Q: The target is a DNA-binding helix-turn-helix protein, possibly just one domain of it, with this sequence: MKKEEKDYKTRRGWTLEEIATLSELKANGVRIVEIAERLNRNNSSIFKKIGNMGADLYDSDTWKNYASQGSPWKKTELRLVKEIMKNGGFKEAALRVPHSPGSIQTKLFRMGKDFFDESTWDKYAID

The starting binder is a nanobody, numbered sequentially along its chain: QVQLQESGGGLEQPGGSLRLSCATSGVTSNILQIGWYRQAPGKQRELVATFIGGFVTFYADFVEGRFTISRDNAKNTVYLQMNGLRPEDTAVYYCHAGRFNAASYSLDDYWGQGTQVTVSS

The predicted pose of the binder on its target:
Amino acid sequence: MKKEEKDYKTRRGWTLEEIATLSELKANGVRIVEIAERLNRNNSSIFKKIGNMGADLYDSDTWKNYASQGSPWKKTELRLVKEIMKNGGFKEAALRVPHSPGSIQTKLFRMGKDFFDESTWDKYAID
Amino acid sequence: QVQLQESGGGLEQPGGSLRLSCATSGVTSNILQIGWYRQAPGKQRELVATFIGGFVTFYADFVEGRFTISRDNAKNTVYLQMNGLRPEDTAVYYCHAGRFNAASYSLDDYWGQGTQVTVSS
């Protein structure tokens, strides 16, 4: 294994998306080895994260305290933010997507009017 | 802390007009959204019109060109000009601001007390 690949598996920060995936799979009884394969991480990284988060792994309000910045946006995440915003609640939106409050602010400012036009979203997010 | 105060509501006939005002005060840095929501009795609150950032505007489909959001930064005031009023526009109208709070690293929501708009047939 190249040093860069080993460092990616062992030293890369956790995204909110990865924490959400870990929480869901762990809650459904998925084995650690399978979780590690799905997240492209070694088993010790999974064990350490679960240990560090403890009960917070099951409290999505806390997840931003355990994540690094800079995750790619998914179109489903943008759609969720848009739908929640139509009923009010930026605080709720920030709790339900795996992106930091600052990242959300920057994304919305960068998208501008395109945020309301899903036909433009290939420039801003992945499927 | 952001504080929002609405005014300008009232009773109108169908086809009439009203201009709502939202005076903002307190800490106004990092406002990512400011605009208007409405809530009719027994219904969920819904977005009417808003700014994203300083100048990008959005209108709900039901507005159908009848309402215009504007702002006067010198007065720290956001307006909703409502024309062609219909009975279904009857609701409490709320000013809302979404703000990134760098000190608490959070997105916060601020709501005014609301101003009643009634359009009677």

A: All structures and binding effects discussed here are computed, not measured.

Q: The first candidate puts valine in place of the binder's Leu32, valine in place of Phe100 and phenylalanine in place of Ser106. Is it predicted to weaken or strengthen the association?

A: To weaken it, and no reliable pose emerges. In the starting design, Leu32 in CDR1 rests on the target's Phe90, Leu108 and Phe109. In CDR3, Phe100 covers the target's Pro101, Gly102 and Gln105, while Ser106 only grazes Pro101. The shorter valines may leave gaps, but the three effects cannot be separated.

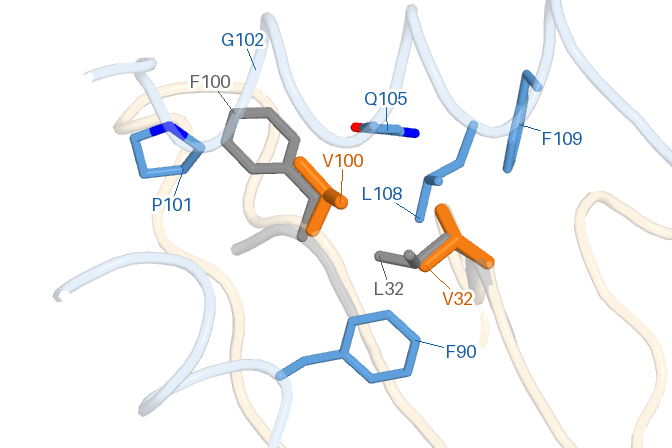
Valine in place of Leu32 and Phe100, overlaid on the earlier pose near target Phe90, Pro101 and Phe109, with old side chains gray, new ones orange and target residues blue. These views use one predicted model apiece and draw its polar contacts as dashes; the text follows the consensus of the predictions, so the two can differ.

Q: Describe how a candidate with only leucine in place of Phe100 binds, compared with the current lead, still the starting design.

A: It is predicted to bind far more weakly, with no dependable placement. Leucine is hydrophobic too, so the target's Pro101 and Gly102 probably suit a broad, flat ring.

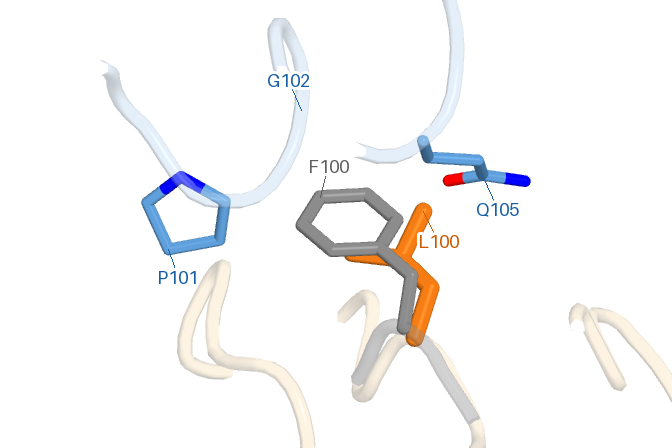
Leucine in place of Phe100, overlaid near target Pro101, Gly102 and Gln105.

Q: With asparagine in place of Gly53, alanine in place of Ser106 and asparagine in place of Asp109, does predicted binding go down?

A: Yes, sharply, and the pose becomes uncertain. Gly53 in CDR2 and Ser106 only skim the target, but Asp109 in CDR3 hydrogen-bonds to the backbone of the target's Phe90 and Lys91. A carboxylate accepts such bonds better than a neutral amide, making this mutation a plausible but unproven cause.

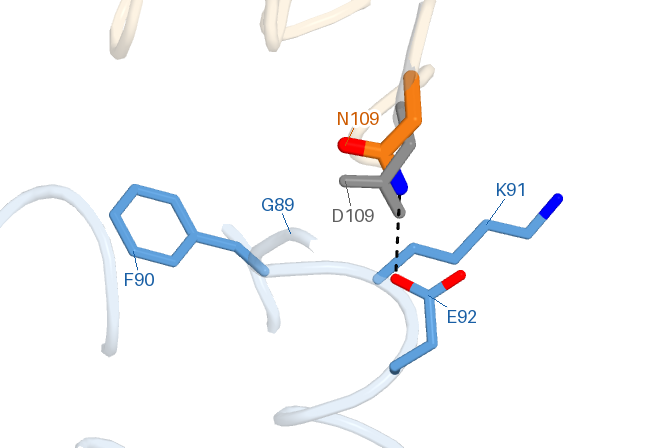
Asparagine in place of Asp109, near target Gly89, Phe90 and Lys91.

Q: Take tyrosine in place of Phe58, threonine in place of Tyr105 and arginine in place of Leu107. Is that a stronger predicted binder or a weaker one?

A: A much weaker one, without a trustworthy pose. In the current lead, Phe58 in CDR2 meets the target's Phe116. In CDR3, Tyr105 meets Pro101, and Leu107 nestles among the target's Phe90, Ala94, Pro101 and Ile104. A charge in that nonpolar hollow could be costly, though the other mutations may contribute.

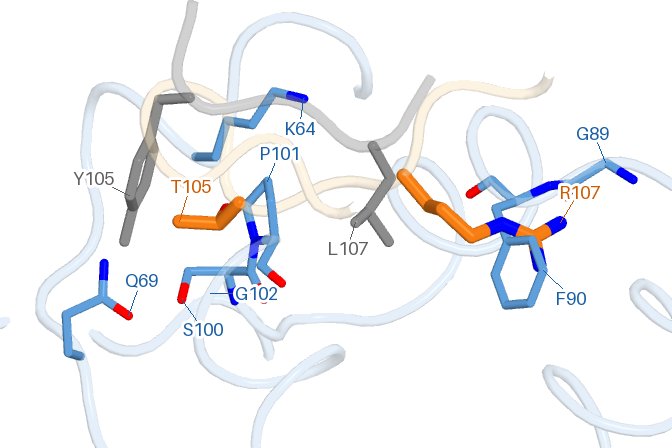
Arginine in place of Leu107 and threonine in place of Tyr105, overlaid near target Phe90, Ser100 and Pro101.

Q: In which direction does serine in place of Gly53 push predicted binding?

A: Downward, with no clear placement. Gly53 lies just beside the target's Phe109, and a hydroxyl may be poorly suited to that nonpolar neighbor.

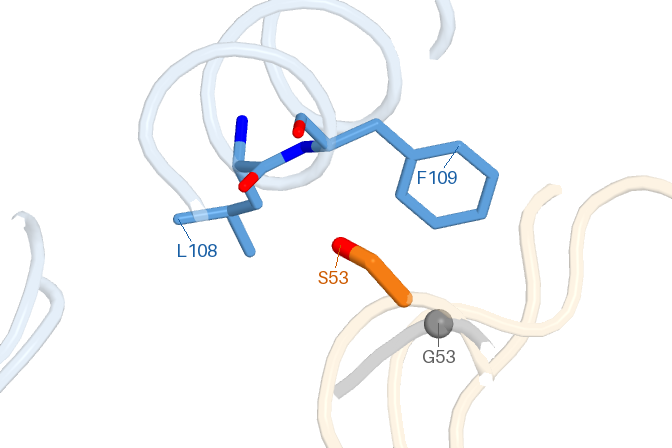
Serine in place of Gly53, overlaid near target Leu108 and Phe109.

Q: State how aspartate in place of Leu107 alters the modelled interaction.

A: It is greatly diminished, and no firm pose remains. Aspartate presumably gives up leucine's packing against the target's Phe90, Ala94, Pro101 and Ile104 while burying a charge. None of the mutations so far is kept.

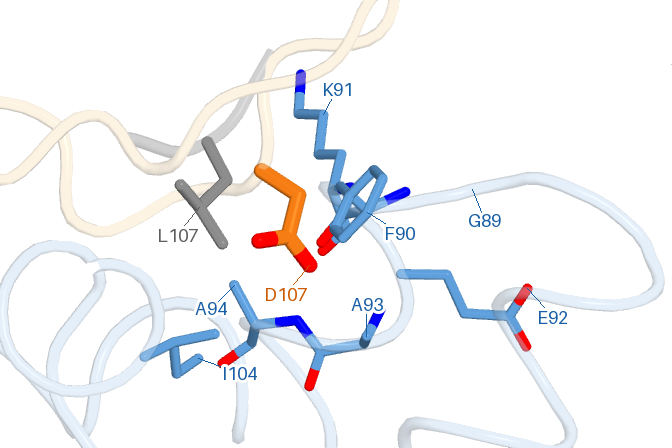
Aspartate in place of Leu107, overlaid near target Phe90, Ala94 and Ile104.

Q: Is leucine in place of Ile52 expected to weaken or strengthen the association?

A: To strengthen it, so this becomes the current lead. Ile52 in CDR2 contacts only the target's Phe116, whereas leucine also reaches Leu108, Gly112 and Phe115. Branching farther from the backbone seems to fit this hydrophobic patch better.

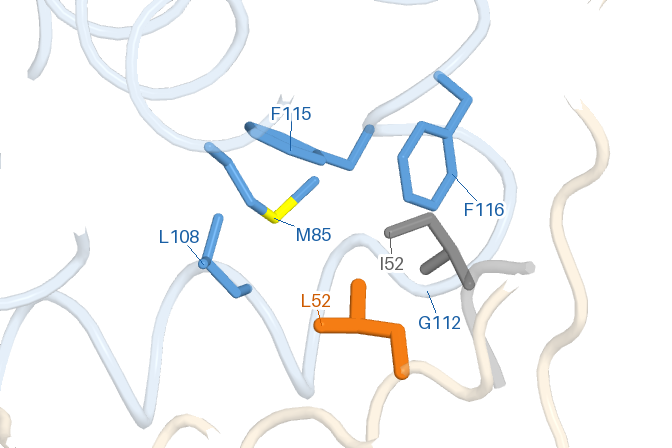
Leucine in place of Ile52, near target Leu108, Gly112, Phe115 and Phe116.

Q: How does a candidate with tyrosine in place of Val56 compare with the current lead?

A: It is predicted to bind far more weakly and cannot be placed reliably. Val56 in CDR2 lies against the target's Gly112 and Lys113, where a large ring may not fit.

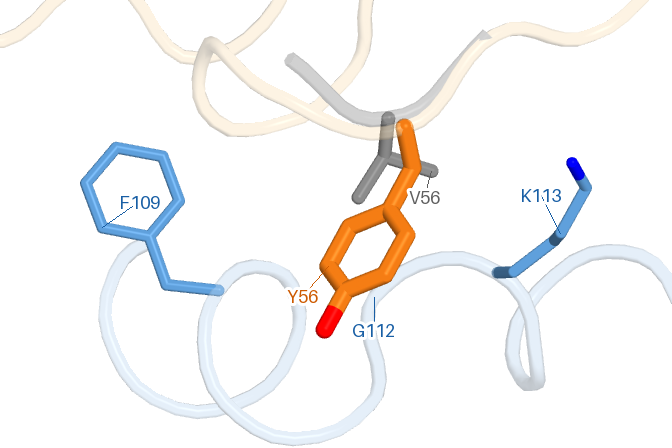
Tyrosine in place of Val56, overlaid near target Phe109, Gly112 and Lys113.

Q: With methionine in place of Gln33, phenylalanine in place of Leu52 and alanine in place of Gly53, does computed binding go down?

A: No, it goes up, and all three are carried forward. Gln33 in CDR1 contacts the target's Phe90, while methionine meets Met85. Phe52 keeps leucine's four partners, and Ala53 settles against the target's Phe109, offering a methyl group without serine's hydroxyl. The binder's Leu32 loses a contact with the target's Gln105. Better nonpolar packing is a likely explanation, but no single mutation can take the credit.

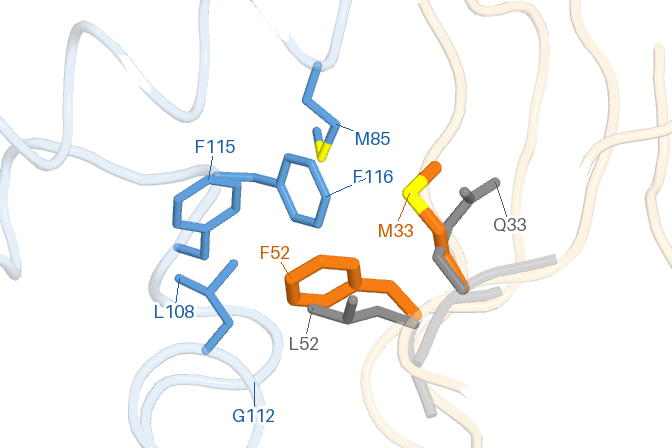
Phenylalanine in place of Leu52 and methionine in place of Gln33, near target Met85, Leu108 and Phe116, with the old binder overlaid.

Q: Now take leucine in place of Phe52, glutamine in place of Gly54 and isoleucine in place of Leu107. Stronger or weaker in the predictions?

A: Much weaker. Leu52 holds the target's Phe115 and Phe116 but loses Leu108 and Gly112. Gly54 in CDR2 brushes the target's Phe109, whereas glutamine finds no lasting partner. Ile107 keeps the same neighbors, and Leu32 regains the target's Gln105. Since leucine serves at 52 in an earlier lead, the other mutations may well share the blame.

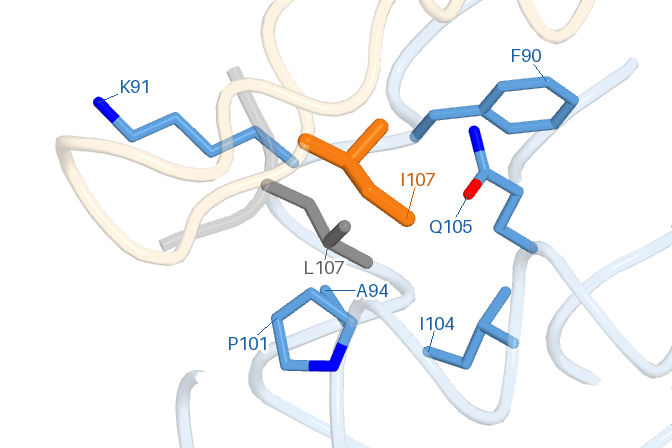
Isoleucine in place of Leu107, near target Phe90, Ala94, Pro101 and Ile104.

Q: Which way does leucine in place of Gly98 push predicted binding?

A: Upward, making this the current lead. Gly98 in CDR3 hardly reaches the target's Phe90, while leucine lies against it, apparently filling a gap. The binder's Leu32 loses Phe90, but framework Leu47 gains the target's Met85. New backbone hydrogen bonds also link the binder's Arg45 to the target's Asn87, and Leu107 to the target's Lys91.

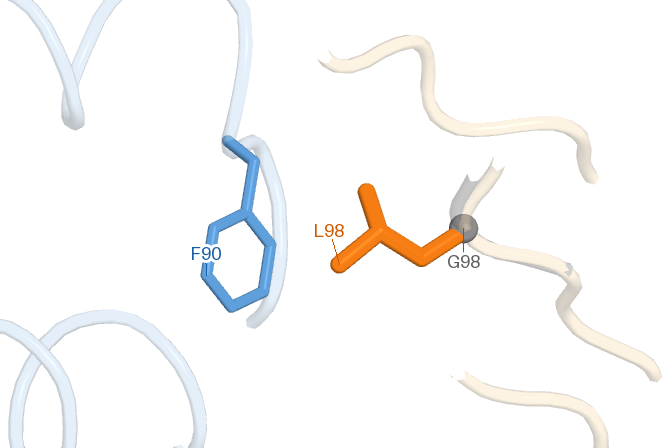
Leucine in place of Gly98, beside target Phe90, with the old binder overlaid.

Q: State how serine in place of Asp109 alters the predicted interaction.

A: It is greatly diminished. Aspartate here hydrogen-bonds to the backbone of the target's Gly89, Phe90 and Lys91, while serine only grazes Gly88. The new bonds from Arg45 and Leu107 vanish too, suggesting that the carboxylate anchors the surrounding interface.

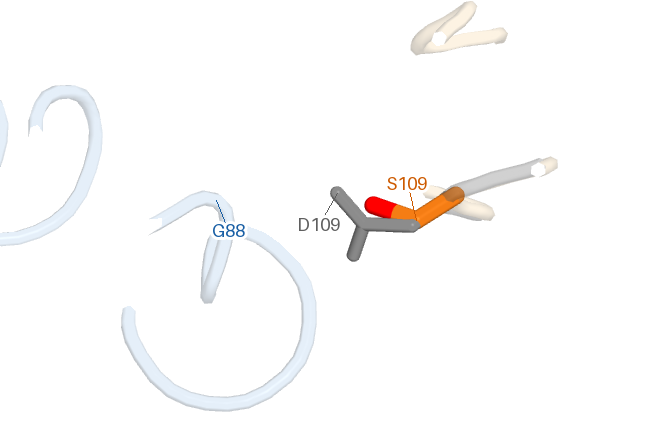
Serine in place of Asp109, near target Gly88, with the old binder overlaid.

Q: Do valine in place of Ala53, isoleucine in place of Leu98 and tryptophan in place of Tyr105 weaken or strengthen the modelled association?

A: They weaken it greatly. Val53 adds the target's Leu108 to Phe109, and Ile98 still meets Phe90. Tyr105 by now contacts the target's Thr21, Ser100 and Pro101, with a hydrogen bond to Ser100, and tryptophan trades these for Glu17. The binder's Leu32 swaps the target's Leu108 for Gln105, Arg45 loses its bond to Asn87, and Leu47 loses its packing with Lys86. The altered shapes may shift the fit, but no one cause is isolated.

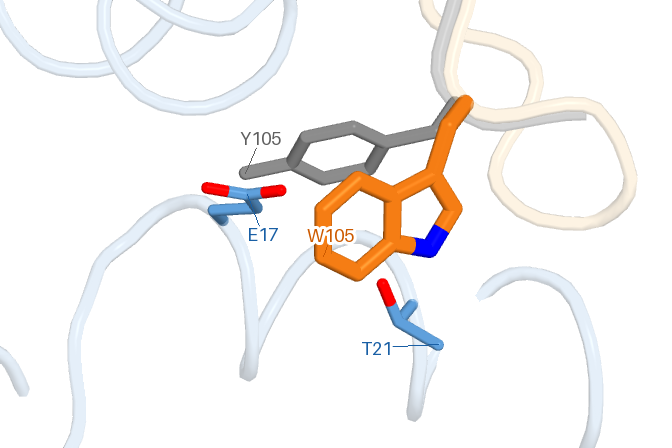
Tryptophan in place of Tyr105, near target Glu17 and Thr21, with the old binder overlaid.

Q: Describe how a candidate with glutamine in place of Phe58 binds, compared with the current lead.

A: It is predicted to bind about as well, and is not kept. Glutamine still lies against the target's Phe116, which the binder's Val56 now also reaches. A ring seems optional at 58.

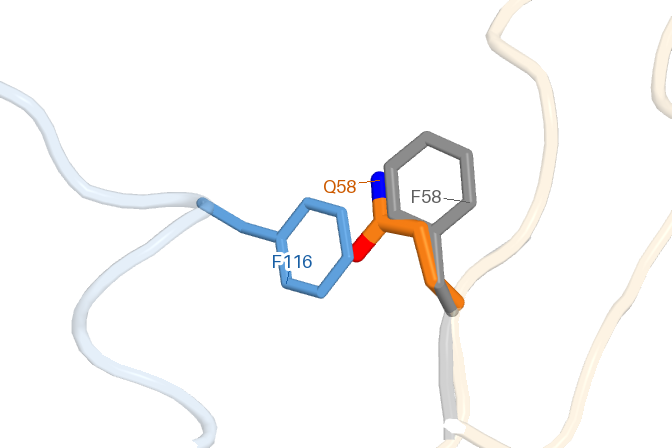
Glutamine in place of Phe58, beside target Phe116.

Q: With leucine in place of Tyr105, does predicted binding go down?

A: No, it stays about level, and the current lead stands. Leucine only brushes the target's Pro101, giving up Thr21 and the hydrogen bond to Ser100. Those contacts apparently add little, so losing them is unlikely to explain the tryptophan candidate's drop by itself.

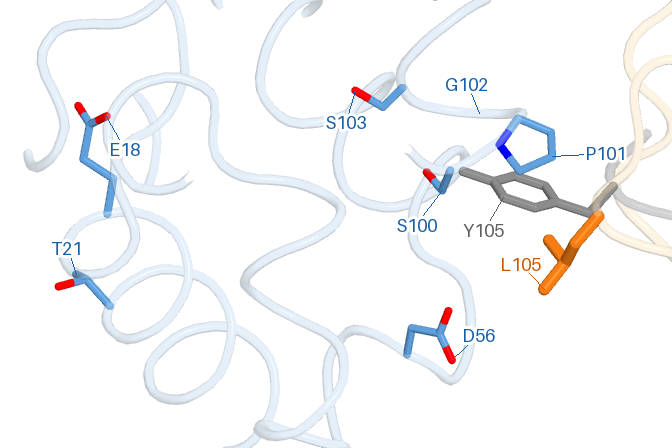
Leucine in place of Tyr105, near target Thr21, Ser100 and Pro101.

Q: Does arginine in place of Leu98 give a stronger predicted binder or a weaker one?

A: A far weaker one, with no settled pose. A long, charged side chain probably fits poorly where leucine sits against the target's Phe90.

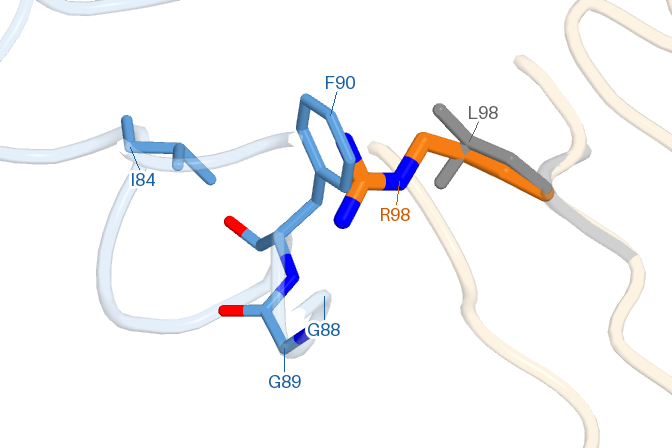
Arginine in place of Leu98, overlaid near target Ile84, Gly89 and Phe90.

Q: In which direction does phenylalanine in place of Met33 push computed binding?

A: Downward. The ring keeps methionine's present partners, the target's Met85 and Phe90, and adds Leu108, but the binder's Arg45 loses its bond to the target's Asn87. A rigid ring may nudge the binder aside where flexible methionine adapts.

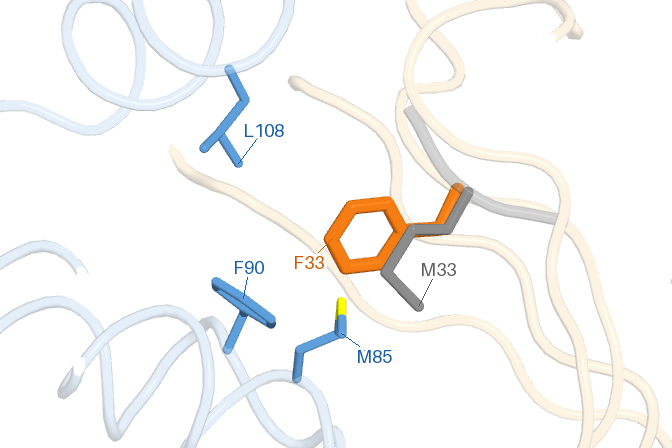
Phenylalanine in place of Met33, near target Met85, Phe90 and Leu108.

Q: Which design is best overall?

A: The one with methionine in place of Gln33, phenylalanine in place of Ile52, alanine in place of Gly53 and leucine in place of Gly98. It is predicted to bind far better than the starting design, with a confidently modelled interface.

Its sequence is: QVQLQESGGGLEQPGGSLRLSCATSGVTSNILMIGWYRQAPGKQRELVATFFAGFVTFYADFVEGRFTISRDNAKNTVYLQMNGLRPEDTAVYYCHALRFNAASYSLDDYWGQGTQVTVSS

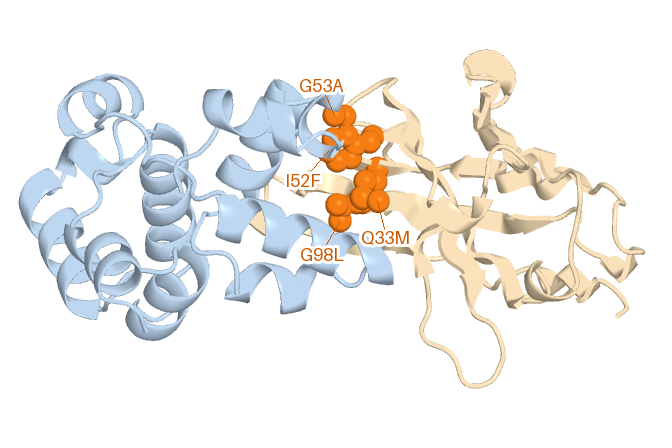
The final complex, with the target pale blue, the binder pale orange and side chains that differ from the start as orange spheres.

Q: What does this target want from a binder?

A: The predictions favor well-fitted nonpolar side chains around the target's Phe90, with leucine at binder positions 98 and 107 and methionine over phenylalanine at 33. They favor phenylalanine at 100 against the target's Pro101 and Gly102. For the target's patch from Leu108 to Phe116, they favor leucine or phenylalanine at 52, a small nonpolar residue such as alanine at 53, and compact valine at 56.

The main polar anchor appears to be the binder's Asp109, bonded to the target's backbone from Gly89 to Lys91. Framework Tyr37, Arg45 and Leu47 add hydrogen bonds along the target's Met85 to Asn87. Positions 58 and 105 look more forgiving, accepting glutamine and leucine respectively.

The predictions argue against charges at 98 or 107, serine at 53, a bulky ring at 56, and giving up the ring at 100 or the carboxylate at 109.